# Designing a nanobody against a bacterial DUF6984 domain-containing protein

The surface covered by the nanobody, on a bacterial DUF6984 domain-containing protein, was a stretch of strands bordered by loops. It presented a tryptophan and other hydrophobic side chains among several acidic ones.

Target sequence: MELNRKPTNQEVKLITLLLDKSGLSFPDDWYKKLLVCQINDGEMRSLHLFPEGKIIENRSFGEQISEYQFKDSDGVDVIVSLNIDDNGELFELDIWKTNFEKLIQLPD

Starting nanobody: EVQLVESGGGLVQAGGSLRLSCAASGFTFSESNMGWYRQAPGKQRVVVASILTDGIAGYPDSVKGRFTISRDNAKNTVYLQMNSLKPEDTAVYYCAKITGAYNKHGHWGQGTQVTVSS

A model of the two together, with the target as the first chain:
């Protein structure tokens, strides 16, 4: 069970990049009250996202709004997707290492 | 509206080969990441191959070097070539349109049975 926490600076930078790629407008301070919870996904470091610090259990996936591809430290490709719920709120940062092994390092 | 139909499963001797196919419809195939998963009796569904829109493929260590995923965007079809099959590869194999790690929000086919006898 993962505890809810504030995102790290690396996590904020990654979500910011994905928000920029989405072309959608979000408040400039979206990160300030955001809580995250690491998903149990084999240490790929995917996150549940809880905007405004509100922990709401019955949220439904809406859609992926952007994705970004990078190489992990071991040269393996990784896909990162930013998902919103069916109300348009930040929902999930989904990190998928393509060999399905644990993620070594988030991009800088 | 997303439809994924697997074929090519069957019974094969250990050391043999099979090629699975998955016909896809109801979405823009060329813009979608695709994968193959399997589920052995009493076990969780696990990934065995992924392929990105640009053709980059990924495999867990358990099948790396034996399994090859490929795609044909003109036919909306993804393939899994399985070589050097082992009894441990016995499972139902599922094609998937991947929407993230382990396809938790995604779509699955009906599956095709692969049985590897010793």
């Amino acid at each position: 069970m993962e505890l809810n926490r504030k995102p790290t600076n690396q996590e904020v930078k990654l979500i910011t990049l994905l928000l920029d790629k989405s072309g959608l407008s979000f408040p400039d301070d979206w990160y300030k009250k955001l809580l995250v919870c690491q998903i149990n996904d084999g240490e790929m470091r995917s996150l549940h996202l809880f905007p405004e610090g509100k922990i709401i259990e019955n949220r439904s996936f809406g859609e992926q709004i952007s994705e970004y591809q990078f190489k992990d430290s071991d040269g393996v490709d990784v896909i990162v997707s930013l998902n919103i719920d069916d109300n348009g709120e930040l929902f999930e940062l989904d990190i998928w290492k393509t060999n399905f092994e644990k993620l070594i390092q988030l991009p800088d | 509206e997303v439809q994924l139909v697997e074929s090519g499963g069957g019974l094969v001797q250990a050391g043999g080969s099979l090629r699975l196919s998955c016909a896809a419809s109801g979405f823009t195939f060329s813009e979608s990441n695709m994968g193959w998963y399997r589920q052995a009796p009493g076990k969780q569904r696990v990934v065995v191959a992924s392929i990105l829109t640009d053709g980059i493929a990924g495999y867990p260590d358990s099948v790396k070097g034996r399994f090859t995923i490929s795609r044909d965007n003109a036919k909306n079809t993804v393939y899994l070539q399985m070589n050097s099959l082992k009894p441990e590869d016995t499972a139902v194999y599922y094609c998937a349109k991947i929407t993230g790690a382990y396809n938790k929000h995604g779509h699955w086919g009906q599956g095709t049975q692969v049985t590897v006898s010793s």

All structures and binding effects described here were inferred by computation, not observed in experiments. Numbering is sequential along each chain and follows no antibody scheme.

In the starting model, all three binding loops (CDRs) met target W96, through binder N33 in CDR1, S50 and L52 in CDR2, and I98 and A101 in CDR3. Binder V47 and S50 lay against target F100, while binder K104 and H105 engaged target E92. Each variant was made from and compared with the baseline, the best design up to that point.

Variant 1. The binder received Y to S at position 59 in CDR2 and A to Y at position 101 in CDR3. Y59 had grazed target T98 and N99, while A101 had rested on target M44 and W96. Predicted affinity held steady, and the baseline stayed. Y101 reached target D41, M44 and F100, but binder Y102 lost its hydrogen bond to the target D41 backbone, so gains and losses may have cancelled.

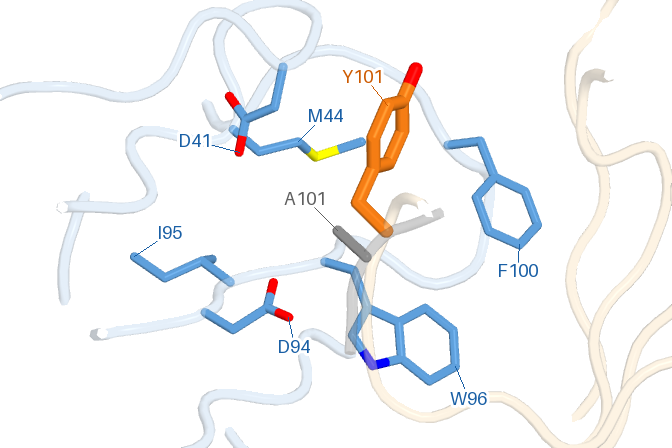
A to Y at binder position 101 near target D41, M44, W96 and F100, with the old side chain gray, the new one orange and target residues blue. The close-ups each come from a single predicted structure, whose polar contacts are dashed; the text goes by what most predictions agree on, which may be fewer bonds.

Variant 2. G to M at position 100 replaced a CDR3 glycine that had only brushed target D94 and W96. The substitution was predicted to diminish binding and was dropped. No reliable pose emerged, although the loop may have needed glycine's small size or flexibility.

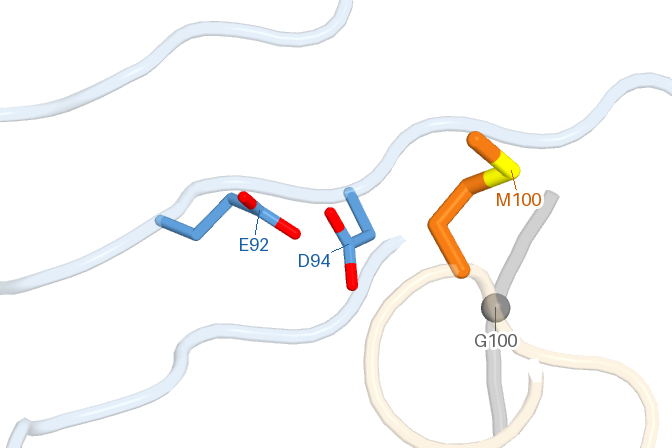
G to M at binder position 100, with target E92 and D94.

Variant 3. G to K at position 58 altered a CDR2 glycine in faint contact with target T98, N99 and F100. The calculation disfavored it, so glycine stayed. The binder could not be placed with confidence, leaving the cause unclear.

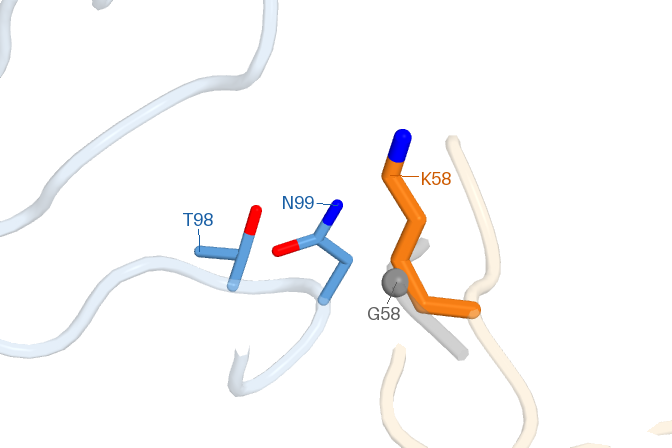
G to K at binder position 58, with target T98 and N99.

Variant 4. G to Q at position 58 put a neutral amide beside the same target loop. This was predicted to be tolerated, without displacing the baseline. Q58 lay against target T98 and N99, but binder L52, I56 and H105 lost packing with target I79, D77 and E92, respectively, which probably offset the gain.

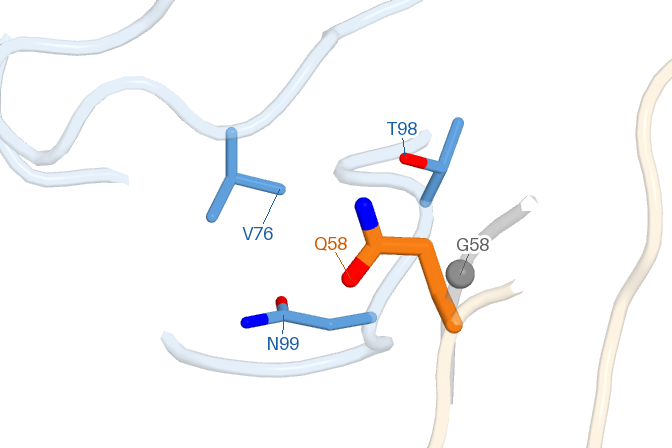
G to Q at binder position 58, with target V76, T98 and N99.

Variant 5. G to S at position 58 offered that loop a small hydroxyl group. The modelled interaction was about as strong as before, and glycine was retained. S58 hydrogen-bonded to the target T98 backbone and touched N99, perhaps balanced by lost packing at binder I56 and H105.

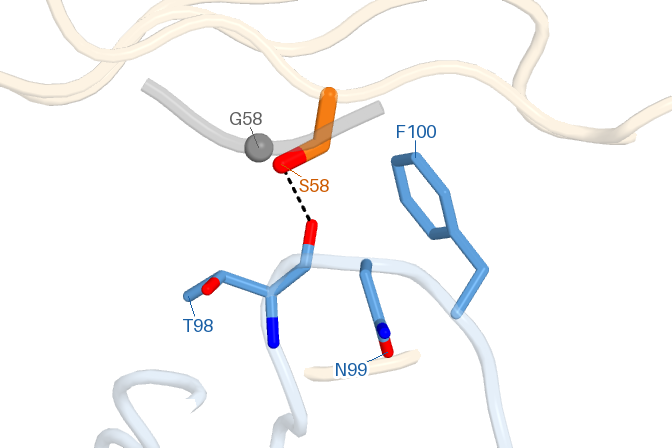
G to S at binder position 58, with target T98, N99 and F100.

Variant 6. I to L at position 56 moved the branch point of a CDR2 side chain resting on target D77. Predicted affinity fell, and isoleucine stayed. Since the two residues are equal in size, shape may have mattered, but there was no dependable pose to confirm this.

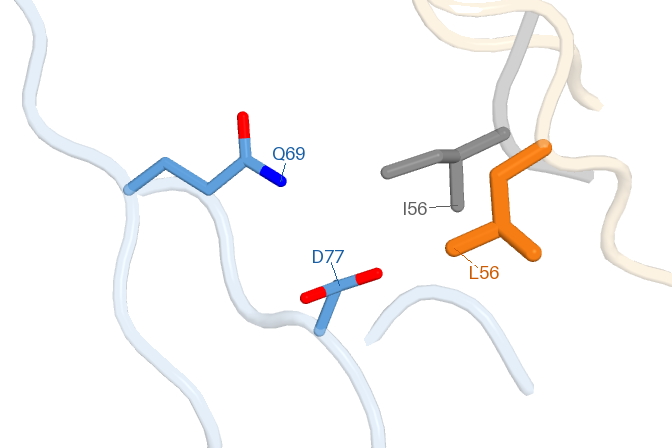
I to L at binder position 56, with target Q69 and D77.

Variant 7. Y to S at position 59, now alone, removed the ring that had skimmed target T98 and N99. Predicted binding was essentially unchanged, and the baseline stood. Serine made the same marginal contacts. By inference, the tyrosine at binder position 101 in variant 1 had also had little net effect.

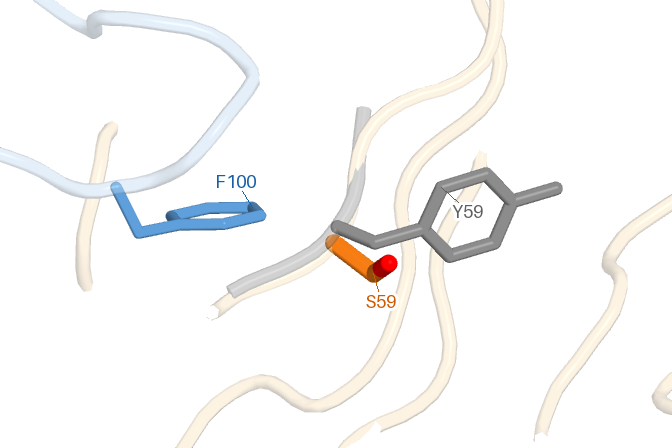
Y to S at binder position 59, with target F100.

Variant 8. Y to R at position 102 replaced a CDR3 tyrosine that had leaned on target D41 and hydrogen-bonded to its backbone. The substitution was predicted to boost binding, and this variant became the baseline. R102 lay along target I39 and D41 and formed a salt bridge with E92, while the backbone of binder D61 gained a hydrogen bond to target E101. A long, positive side chain probably suited this acidic region.

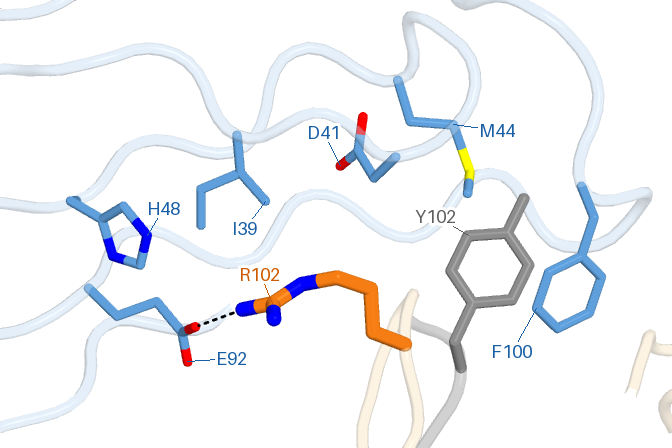
Y to R at binder position 102, with target I39, D41 and E92.

Variant 9. G to E at position 58 added an acid where glycine had lightly touched target T98 and N99. The calculation showed no real preference, so it was not carried forward. E58 made fuller contact with both residues, possibly offset by the loss of the hydrogen bond from binder D61 to target E101.

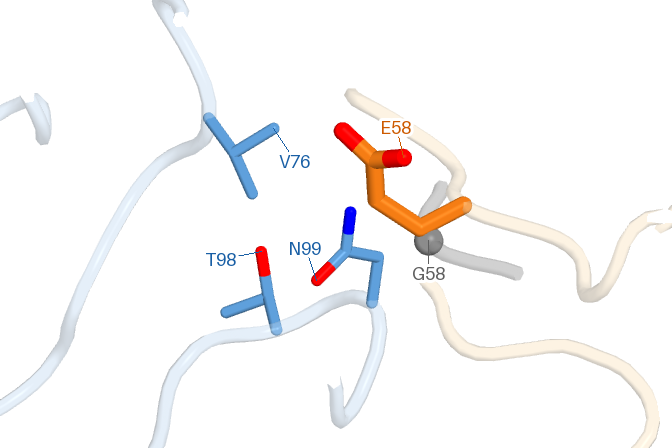
G to E at binder position 58, with target V76, T98 and N99.

Variant 10. K to P at position 104 removed a CDR3 lysine that, in this baseline, only grazed target E92. The modelled interaction got weaker, and lysine was kept. The binder shifted, leaving P104 scarcely touching target Q64 and taking binder N33 and L52 off target W96. Proline's restricted backbone may have reshaped the loop, and the lost charge could also have contributed.

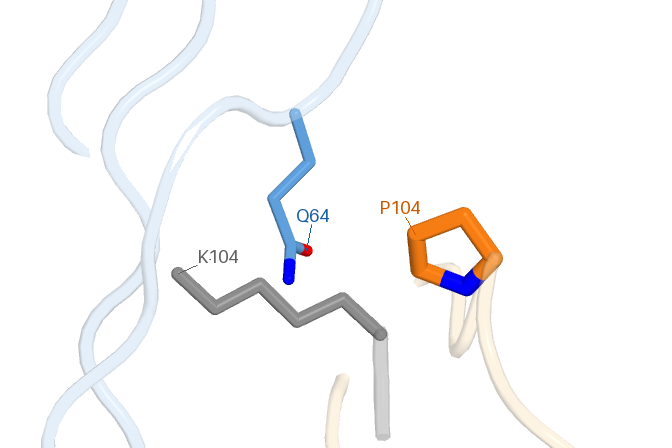
K to P at binder position 104 near target Q64, with the old binder laid onto the new pose.

Variant 11. N to H at position 33 in CDR1 came with T to N at position 99 in CDR3. N33 had rested on target W96, and T99 had hardly reached target D94. Predicted affinity rose, and both substitutions entered the baseline. H33 hydrogen-bonded to target E67 and packed against I79 and W96, whereas binder N99 only brushed target F61 and Q64. Histidine's polar ring plausibly suited its mixed surroundings, but neither substitution was tested alone, so the credit could not be divided.

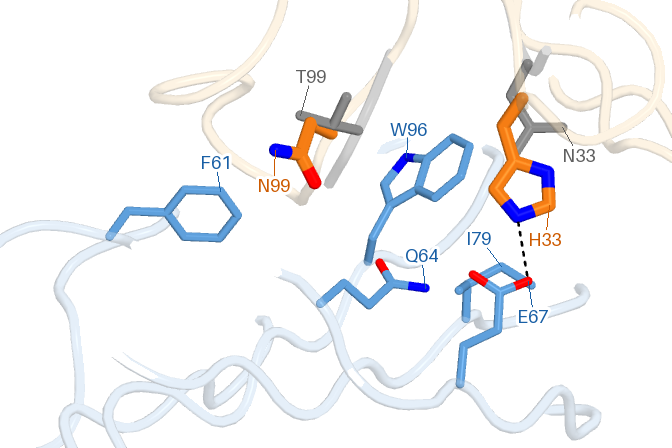
N to H at binder position 33 and T to N at position 99, with target F61, Q64, E67, I79 and W96.

Variant 12. L to Y at position 52 enlarged a CDR2 residue seated against target I79, W96 and T98. It was predicted to be severely damaging and was discarded. In a shifted pose, Y52 hydrogen-bonded to target Q64 and E67 but no longer lay on W96, and binder S50 lost its bond to the target T98 backbone. The ring probably could not fit where leucine had, and its new bonds apparently did not make up for the disruption.

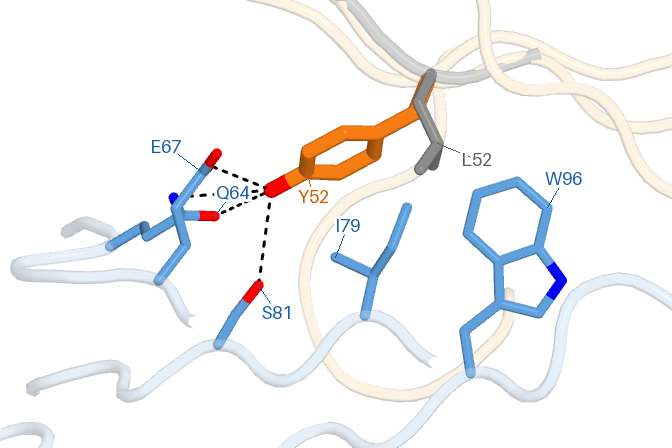
L to Y at binder position 52 near target Q64, E67, I79 and W96, with the old binder laid onto the new pose.

Variant 13. H to W at position 33 replaced the histidine that had bonded to target E67 and contacted I79 and W96. Predicted affinity fell sharply, so histidine remained. No trustworthy pose was found, but tryptophan may have been too bulky for a space that accommodated asparagine and histidine.

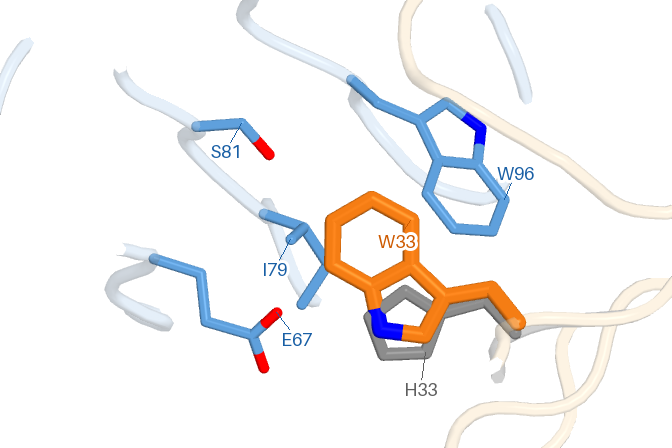
H to W at binder position 33, with target E67, I79 and W96.

Variant 14. Y to R at position 59 introduced a positive charge where tyrosine had skimmed target T98 and N99. The variant was disfavored by the calculation and set aside. Arginine touched the same residues just as lightly, so the contacts did not explain the result.

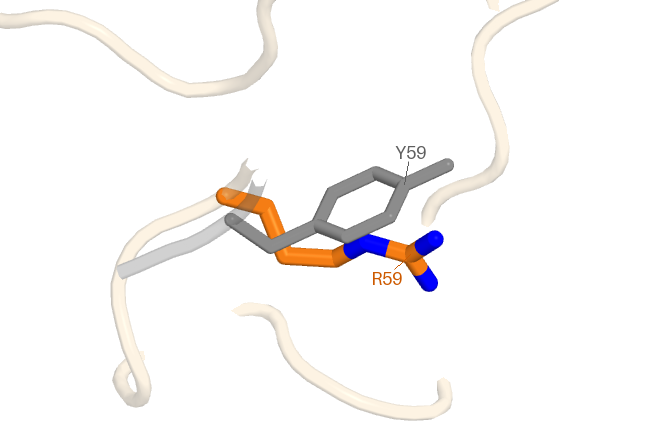
Y to R at binder position 59, with no target residue close enough to be drawn.

Variant 15. G to H at position 58 placed a ring where glycine had barely met target T98 and N99. The modelled interaction weakened, and the baseline stood. H58 hydrogen-bonded to target D77 and T98, and binder K104 gained salt bridges to target E92 and D94. However, binder I56 came off target D77 and binder A101 off target M44, losses that may have outweighed those gains.

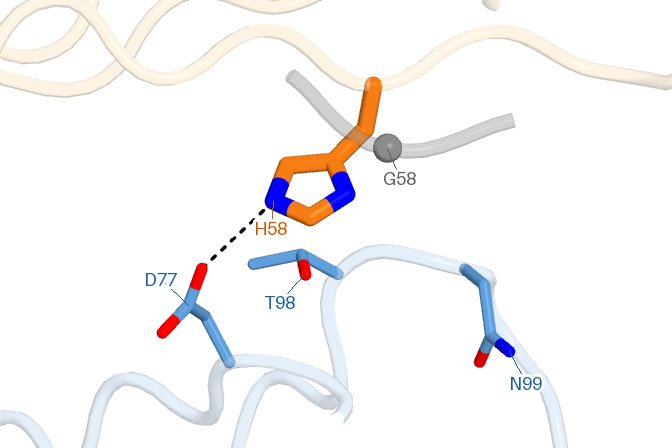
G to H at binder position 58, with target D77, T98 and N99.

Variant 16. A to N at position 101 changed a CDR3 alanine that had rested on target M44 and W96, its backbone hydrogen-bonded to target D94. This was predicted to be advantageous and joined the baseline. N101 kept the W96 and D94 contacts and added a hydrogen bond to the target D41 backbone. Binder L52 and D54 also engaged target Q69, and binder K104 formed a salt bridge with target E92. The compact amide likely supplied a polar contact while still fitting beside W96, which tyrosine had not packed against in variant 1.

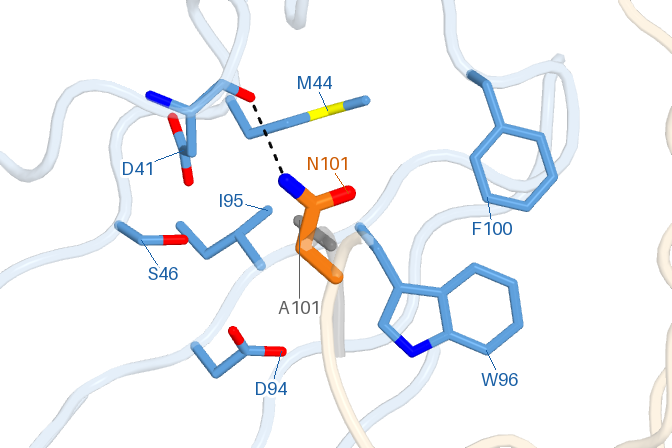
A to N at binder position 101, with target D41, M44, D94 and W96.

Variant 17. G to E at position 58 was repeated on the new baseline, where glycine still grazed target T98 and N99. It was predicted to diminish binding and was not kept. E58 again lay against both residues, but amid other contact changes, binder S50 left target F100 and binder L52 left target Q69. The contrast with variant 9 suggested that the effect depended on the rest of the binder.

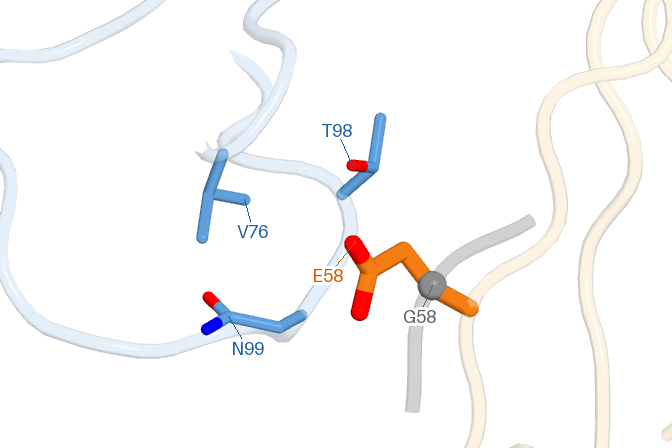
G to E at binder position 58, with target V76, T98 and N99.

The best design overall was variant 16, carrying N to H at position 33, T to N at position 99, A to N at position 101 and Y to R at position 102. It was strongly favored over the start by the calculation, and its interface was modelled with confidence.

Final nanobody: EVQLVESGGGLVQAGGSLRLSCAASGFTFSESHMGWYRQAPGKQRVVVASILTDGIAGYPDSVKGRFTISRDNAKNTVYLQMNSLKPEDTAVYYCAKINGNRNKHGHWGQGTQVTVSS

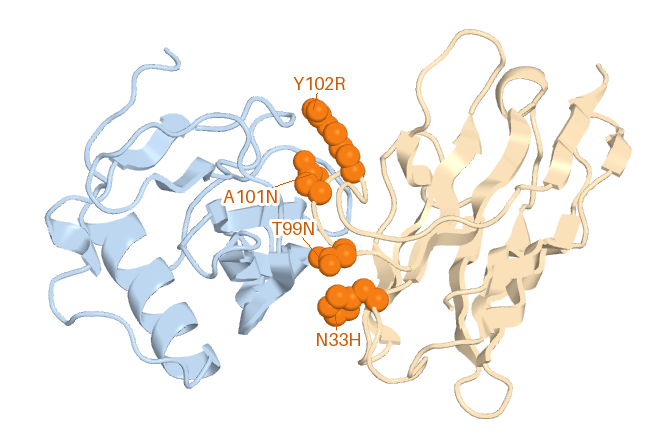
The whole final complex, with the target pale blue, the binder pale orange and the side chains that differ from the start as orange spheres.

Against this target, the predictions favored a close fit around target W96, supplied by binder H33, S50, L52, I98 and N101, with binder V47 and S50 covering target F100. Moderate size was preferred there: leucine at position 52, a polar ring at 33 bonding to target E67 (introduced together with binder N99), and a small amide at 101 bonding to the target D41 backbone. Near the target's acidic residues, they favored positive charge in CDR3. In the final model, binder R102 lay on target D41, though without its earlier salt bridge, binder K104 paired with target E92 and D94, and binder H105 contacted target F61 and E92.

The predictions argued most strongly against tryptophan at binder position 33 and tyrosine at 52, and also against leucine at 56, arginine at 59, methionine at 100 and proline at 104. Nothing tried at position 58 improved on glycine. New polar contacts tended to be favored when the packing around target W96 and its neighbors stayed largely intact.